# A helical minibinder on ribosomal protein uS5

The target was uS5 from Roseiflexus sp., a protein of the small ribosomal subunit. Its binding site spanned strands, helices and loops, with nonpolar side chains lying among charged ones, many of them arginines.

Target sequence: MIKRRINADELELEERVVQINRVSKVVKGGRRFSFSTVVVVGDGKGHVGIGMGKAAEVPEAIRKGVEAAKKNLIRVPLSGTTIPHEVQMEFAASKVRLLPAAPGTGVIAGRGVRPVLEMAGIKDVLSKRYGSNNPINVVKATFKALSALTSLEEQARMRGMTPRELNLRRMRREPAPQEA

Starting sequence of the 94-residue binder: MSEEDREIKEKAKELADELARLVEEGASPEEISDKAYRFIKKTGIGESKELSDIFILLVKIDNAPDFAPFGASPEEFKEIFREGVKELKELLSQ

The predicted pose of the binder on its target:
Amino acid sequence: MIKRRINADELELEERVVQINRVSKVVKGGRRFSFSTVVVVGDGKGHVGIGMGKAAEVPEAIRKGVEAAKKNLIRVPLSGTTIPHEVQMEFAASKVRLLPAAPGTGVIAGRGVRPVLEMAGIKDVLSKRYGSNNPINVVKATFKALSALTSLEEQARMRGMTPRELNLRRMRREPAPQEA
Amino acid sequence: MSEEDREIKEKAKELADELARLVEEGASPEEISDKAYRFIKKTGIGESKELSDIFILLVKIDNAPDFAPFGASPEEFKEIFREGVKELKELLSQ
Repeated sequence: MIKRRINADELELEERVVQINRVSKVVKGGRRFSFSTVVVVGDGKGHVGIGMGKAAEVPEAIRKGVEAAKKNLIRVPLSGTTIPHEVQMEFAASKVRLLPAAPGTGVIAGRGVRPVLEMAGIKDVLSKRYGSNNPINVVKATFKALSALTSLEEQARMRGMTPRELNLRRMRREPAPQEA
Repeated sequence: MSEEDREIKEKAKELADELARLVEEGASPEEISDKAYRFIKKTGIGESKELSDIFILLVKIDNAPDFAPFGASPEEFKEIFREGVKELKELLSQ
């Protein structure tokens, strides 16, 4: 199996800071601050990554988060302006469900879900979140859900079919059993 | 404070007034959040150590849906934005 890492330098990535947490410590000489950030990067064309950064200063925490997100890029298989199929994933106590939507629906999302979807370039999607509202976990659950999407082409390959054959089967009857 | 920081802070005051008007006019959460996001991108405020507290508030406004309970009503979003803009204006008046 060949694993291909997405080269961030070849993409026109935008960055979005989703959350900043300030942590203070009492040290000799006063208070000391540390910042953690949750960052999403994406090109709006199917590539998205998430990352976290931590530093004594906000700008550095952002840079670290961006660097982490660039190393964590995925390609999201899009079906026009939406996703190819329903998916549901959990991270910690947060669960996110994504459903394809017709053109013109918009991104129906909230708490931590919307920025990930928008940065990936999804224009029409329904989402629902269950459990914890923790923004970090919601962002991670959403990213995990996007990572789990498979294109019609990928699904056909896994079953030993062409995409045309798989699509015709779905229109007529249940697909043939998959090889283990 | 650098001259760049002073200019960004003055623009942030204008933004805060604009956001306040949008909230009261019933602008969509997306429109309000997008204005905060574009300001962050245009000014590079996240690069300033001096303006970090202002930047944190702008990030909260940009991500206001993340502060609401799942399935929040339009009135709940409006109140969240009112509170965020109020905090921003208070910080900018210091």

All structures were computed, and each mutation's effect was judged from the modelled interface rather than measured. Every trial began from the baseline, the best design up to that point.

## The third helix and the loop before it

Introducing D53T and F55W brought a predicted decline in binding. In the binder's third helix, Asp53 had formed a salt bridge with target Arg22, while Phe55 lay against target Val17, Ile20, Val58 and Ile62. The variant could not be placed reliably. Lost charge or a crowding indole could have been responsible, and neither mutation was kept.

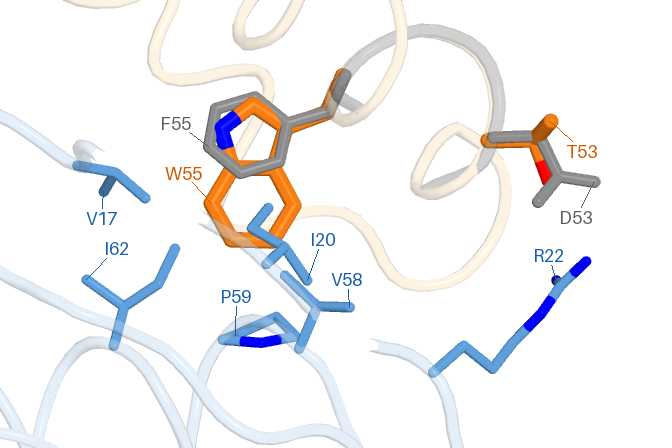
D53T and F55W overlaid on the earlier pose near target Val17, Ile20, Arg22 and Val58, with old side chains gray, new ones orange and target residues blue. Each close-up shows one of several predicted models, with close polar atoms joined by dashes; the text counts only contacts that most of the models share.

The S48A variant was expected to be about as able to bind as the baseline. Serine and alanine at this loop position both merely grazed target Pro59, so the hydroxyl apparently contributed little. Serine stayed.

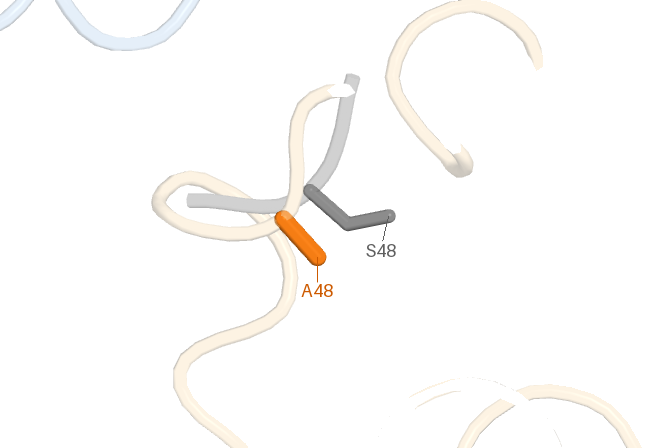
S48A, with no target residue close enough to draw.

Against the target, the variant with E47A and D53E was predicted to outperform the baseline, and replaced it. Binder residue 47 still only brushed target Pro59, Glu53 preserved the salt bridge to target Arg22, and binder Lys49 lost its packing on Pro59. Glutamate's longer reach may have suited the arginine, but the mutations were not tested separately.

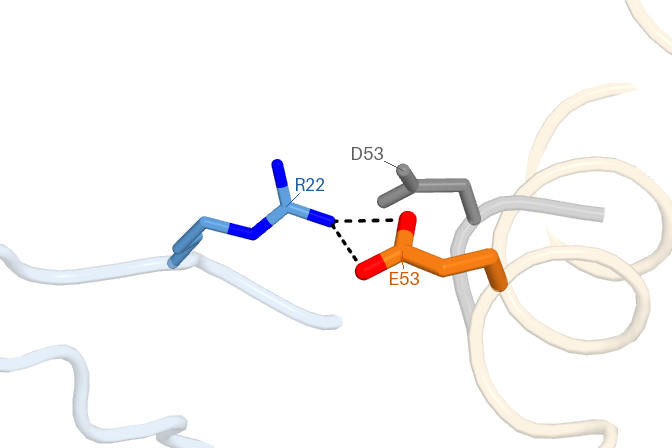
D53E beside target Arg22.

## The strand face

When K41Y and F67N were modelled together, they came out far behind the baseline, with no dependable binding mode. Lys41, in the binder's second helix, had paired with target Glu14, and Phe67, in the third, had rested on target Val18 and Pro135. The rejected pair removed both a complementary charge and a nonpolar surface, and either loss could have mattered.

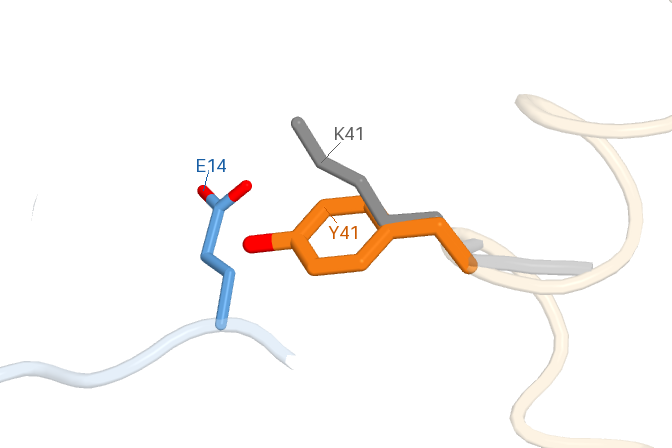
K41Y overlaid on the earlier pose beside target Glu14.

Introducing I56L produced a steep fall in predicted binding. Binder Ile56 had packed against target Ile20, Phe35 and Val58, whereas the leucine variant found no convincing placement. Leucine is just as large but branches one carbon farther out, suggesting that this patch selected for shape as well as hydrophobicity. Isoleucine was retained.

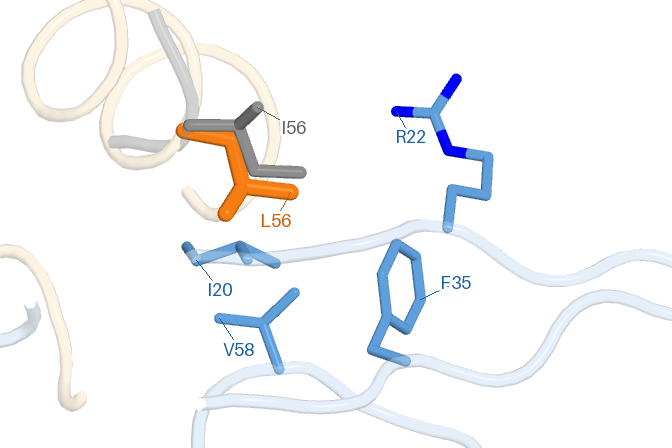
I56L overlaid on the earlier pose among target Ile20, Arg22, Phe35 and Val58.

## The loops flanking the third helix

The A47K variant was thought to bind much as the baseline did. Like alanine, the lysine only skimmed target Pro59. Elsewhere, binder Asp66 gained a salt bridge to target Arg114 and binder Phe67 met target Arg111, without evident benefit. Alanine remained.

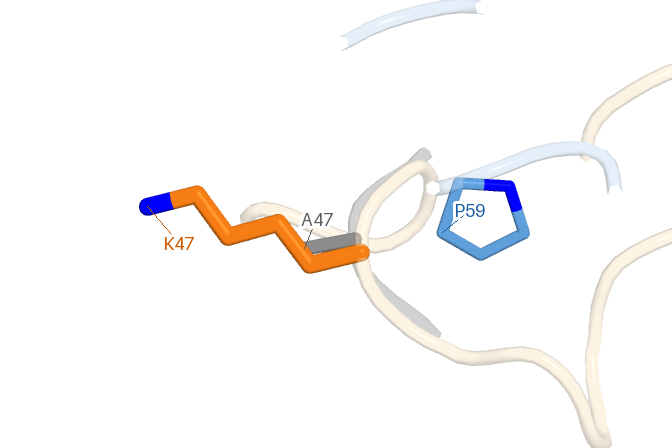
A47K near target Pro59.

The F70E variant performed better than the baseline in the prediction, and was carried forward. Phe70, in the loop after the binder's third helix, had made no consistent contact, whereas glutamate formed a salt bridge with target Arg129. An idle aromatic group had given way to a partner for a positive charge, which plausibly explained the gain.

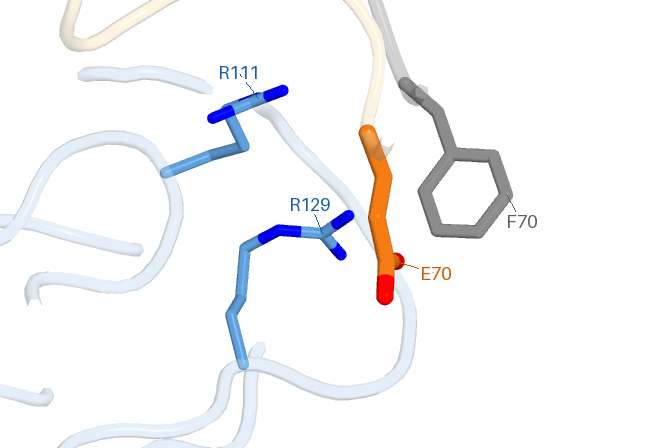
F70E near target Arg111 and Arg129, with the old binder overlaid on the new pose.

Modelling A68E put it behind the baseline, and it was dropped. The backbone of binder Ala68 had hydrogen-bonded to target Arg111. Glutamate only brushed Arg111 and target Asn133, and neighbouring binder Pro69 also lost its backbone bond to Arg111. The larger side chain probably displaced the loop without earning a salt bridge in return.

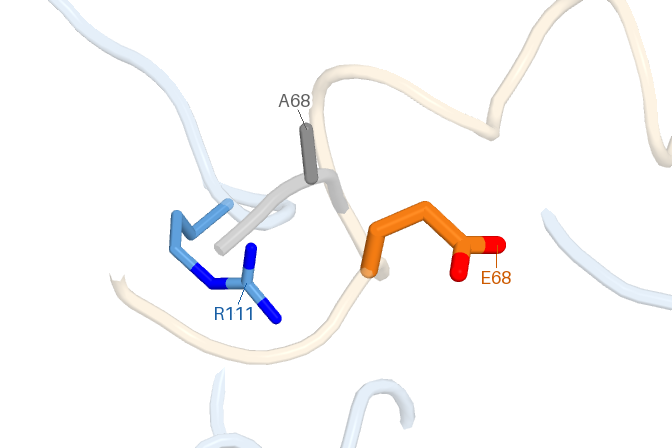
A68E beside target Arg111.

## The nonpolar patch and its borders

Introducing I56P led to a large predicted decline in binding, and was rejected. Binder Ile56 had been seated on target Ile20 and Phe35, and with proline no credible complex emerged. Proline lacks isoleucine's shape and also the amide hydrogen a helix needs, so it may have disturbed both packing and backbone.

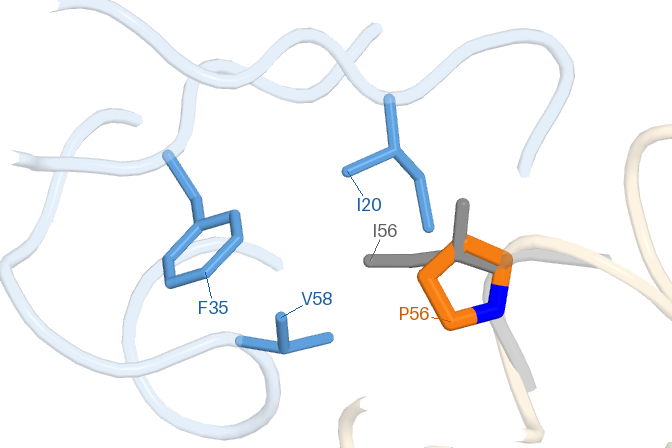
I56P overlaid on the earlier pose near target Ile20, Phe35 and Val58.

The K41H variant was expected to be far less able to bind, and its position on the target was uncertain. Histidine is shorter than lysine and mostly neutral, making it a poor replacement in the salt bridge to target Glu14. Tyrosine had also lacked that charge, so both results were consistent with a need for binder Lys41, which stayed.

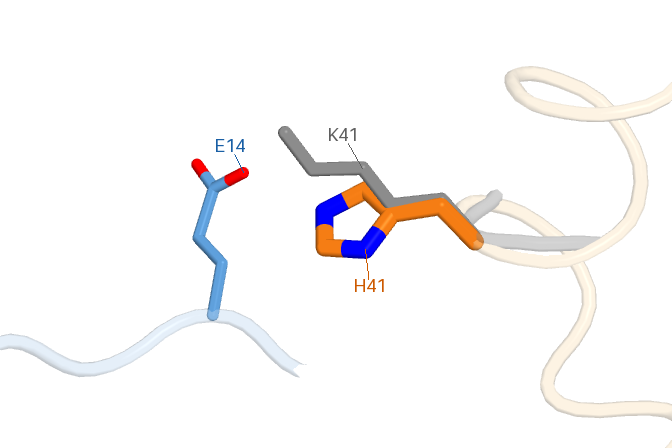
K41H overlaid on the earlier pose beside target Glu14.

Against the target, the A47Q variant was predicted to perform on par with the baseline, and was not adopted. Glutamine made the same glancing contact with target Pro59 as alanine and lysine had, marking this binder position as permissive.

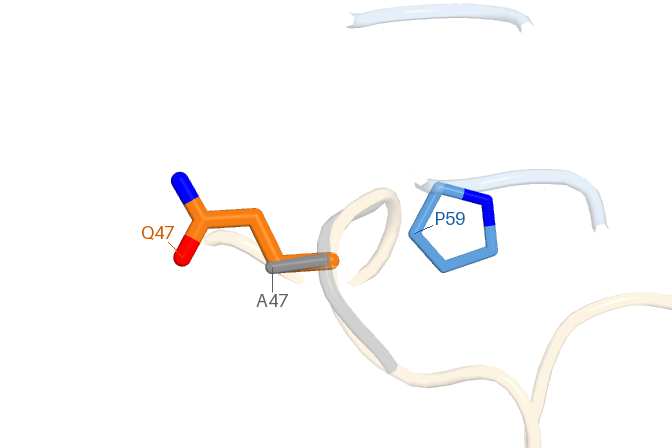
A47Q near target Pro59.

Tested together, S52E and A68W came out far behind in the prediction, without a trustworthy pose. Binder Ser52 had sat against target Val58, and the backbone of binder Ala68 had bonded to target Arg111. A charge beside the valine or a bulky ring in the loop could have spoiled the fit. Both were discarded.

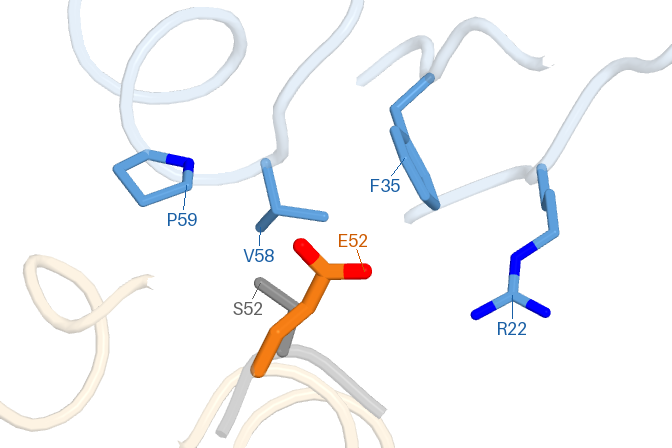
S52E among target Arg22, Phe35, Val58 and Pro59.

## The arginine-rich surface

Introducing Y37R yielded a predicted improvement in binding and a new baseline. Tyr37, in the binder's second helix, had packed on target Arg16. Arginine kept that packing but brought like charges close together, and binder Pro69 lost its backbone bond to target Arg111. These contacts did not explain the gain.

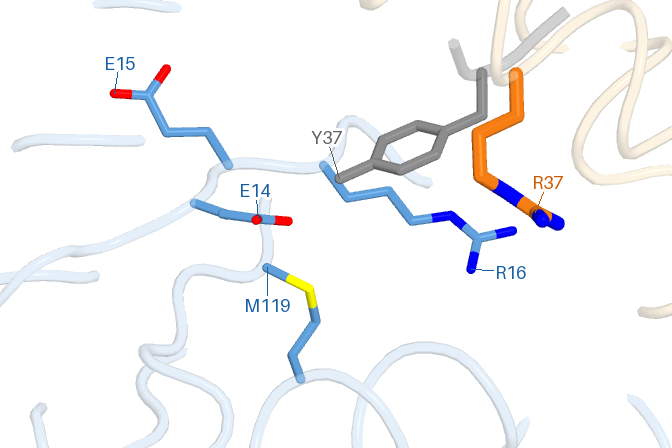
Y37R near target Glu14, Glu15, Arg16 and Met119.

The variant combining D62E and D66T was thought to be better able to bind, and both third-helix mutations were kept. Glu62 maintained the salt bridge to target Arg16. Asp66 had packed and hydrogen-bonded against target Gly112, whereas Thr66 packed on target Val113 and Pro115 and bonded through its backbone to target Arg129. Binder Ala68 lost a backbone bond to target Asn133 and gained one to Arg129, and binder Arg37 now paired with target Glu14. Threonine's methyl group may have suited its nonpolar neighbours, although neither mutation could be credited alone.

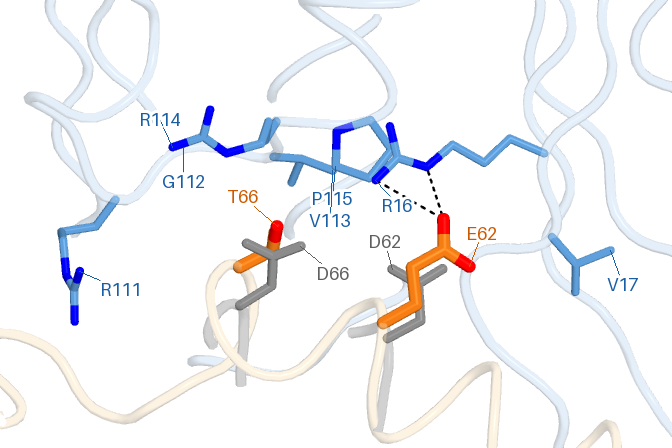
D62E and D66T near target Arg16, Gly112, Val113 and Pro115.

## Packing along the two helices

The F55M variant performed about as well as the baseline in the model. Binder Phe55 had touched target Val17, Ile20, Val58 and Ile62, while methionine kept only Val17. New packing of binder Glu30 on target Arg114, and of binder Val59 on target Gln19, may have compensated. Phenylalanine was retained.

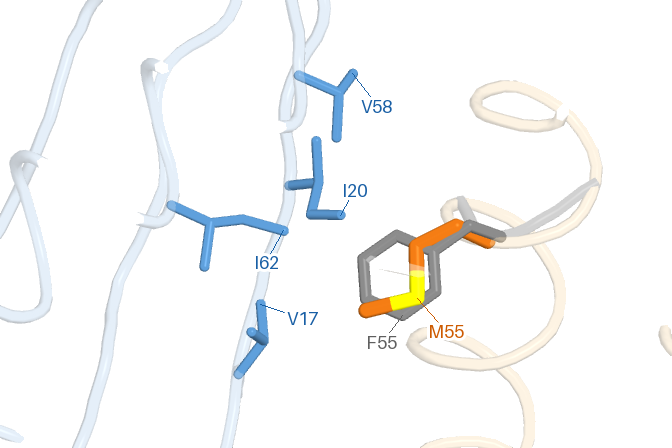
F55M among target Val17, Ile20, Val58 and Ile62.

When E30D and A72V were modelled, they came out level with the baseline and were set aside. In the binder's second helix, residue 30 traded packing on target Ile108 for packing and a salt bridge with target Arg114. Binder loop residue 72 went from grazing target Arg111 to bonding with it through the backbone. Such polar contacts compete with water, which may be why they brought no clear advantage.

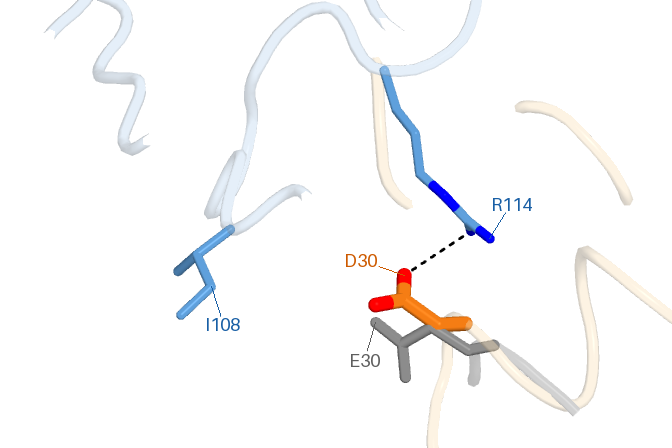
E30D near target Ile108 and Arg114.

Introducing V59Q and E70K caused a sharp drop in predicted binding, leaving no reliable pose. Binder Val59 had packed on target Val17, and binder Glu70 had paired with target Arg129. A polar amide in the nonpolar patch and a reversed charge facing arginine were both plausible causes. Neither mutation was kept.

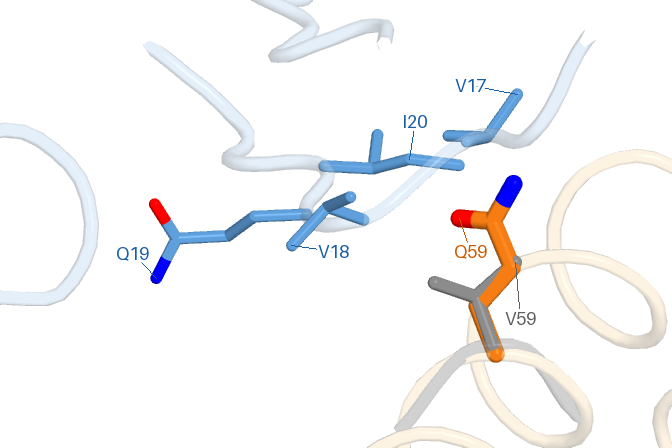
V59Q overlaid on the earlier pose near target Val17, Val18, Gln19 and Ile20.

## The whole interface

The best design carried Y37R, E47A, D53E, D62E, D66T and F70E. Its interface was modelled with confidence, and it was predicted to bind far better than the starting design.

Final sequence: MSEEDREIKEKAKELADELARLVEEGASPEEISDKARRFIKKTGIGASKELSEIFILLVKIENAPTFAPEGASPEEFKEIFREGVKELKELLSQ

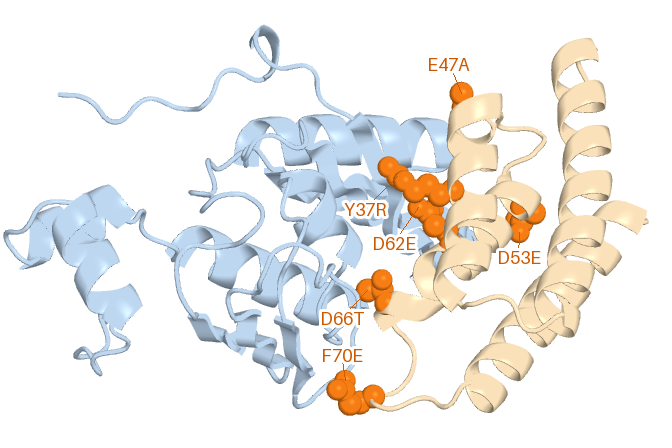
The final complex, with the target pale blue, the binder pale orange and side chains that differ from the start as orange spheres.

The predictions favored a nonpolar centre on the binder's third helix: isoleucine at 56 against target Ile20 and Phe35, phenylalanine or methionine at 55 and valine at 59 against target Val17, and phenylalanine at 67 against target Val18 and Pro135. Binder Asn63 added hydrogen bonds to the target's strand backbone, though it was never varied.

Around that centre they favored matched charges, with binder glutamates at 53, 62 and 70 facing target Arg22, Arg16 and Arg129, and binder Lys41 and Arg37 facing target Glu14. Binder Thr66 and a small residue at 68 accompanied backbone bonds to Arg129, while positions 47 and 48 tolerated the changes tried.

The clearest things to avoid in the binder were leucine or proline at 56, histidine in place of Lys41, and glutamate at 68. Enlarging Ser52, making 59 or 67 polar, placing tryptophan at 55 or 68, and removing the negative charge at 53 or 70 were also disfavored, but on evidence from paired mutations only.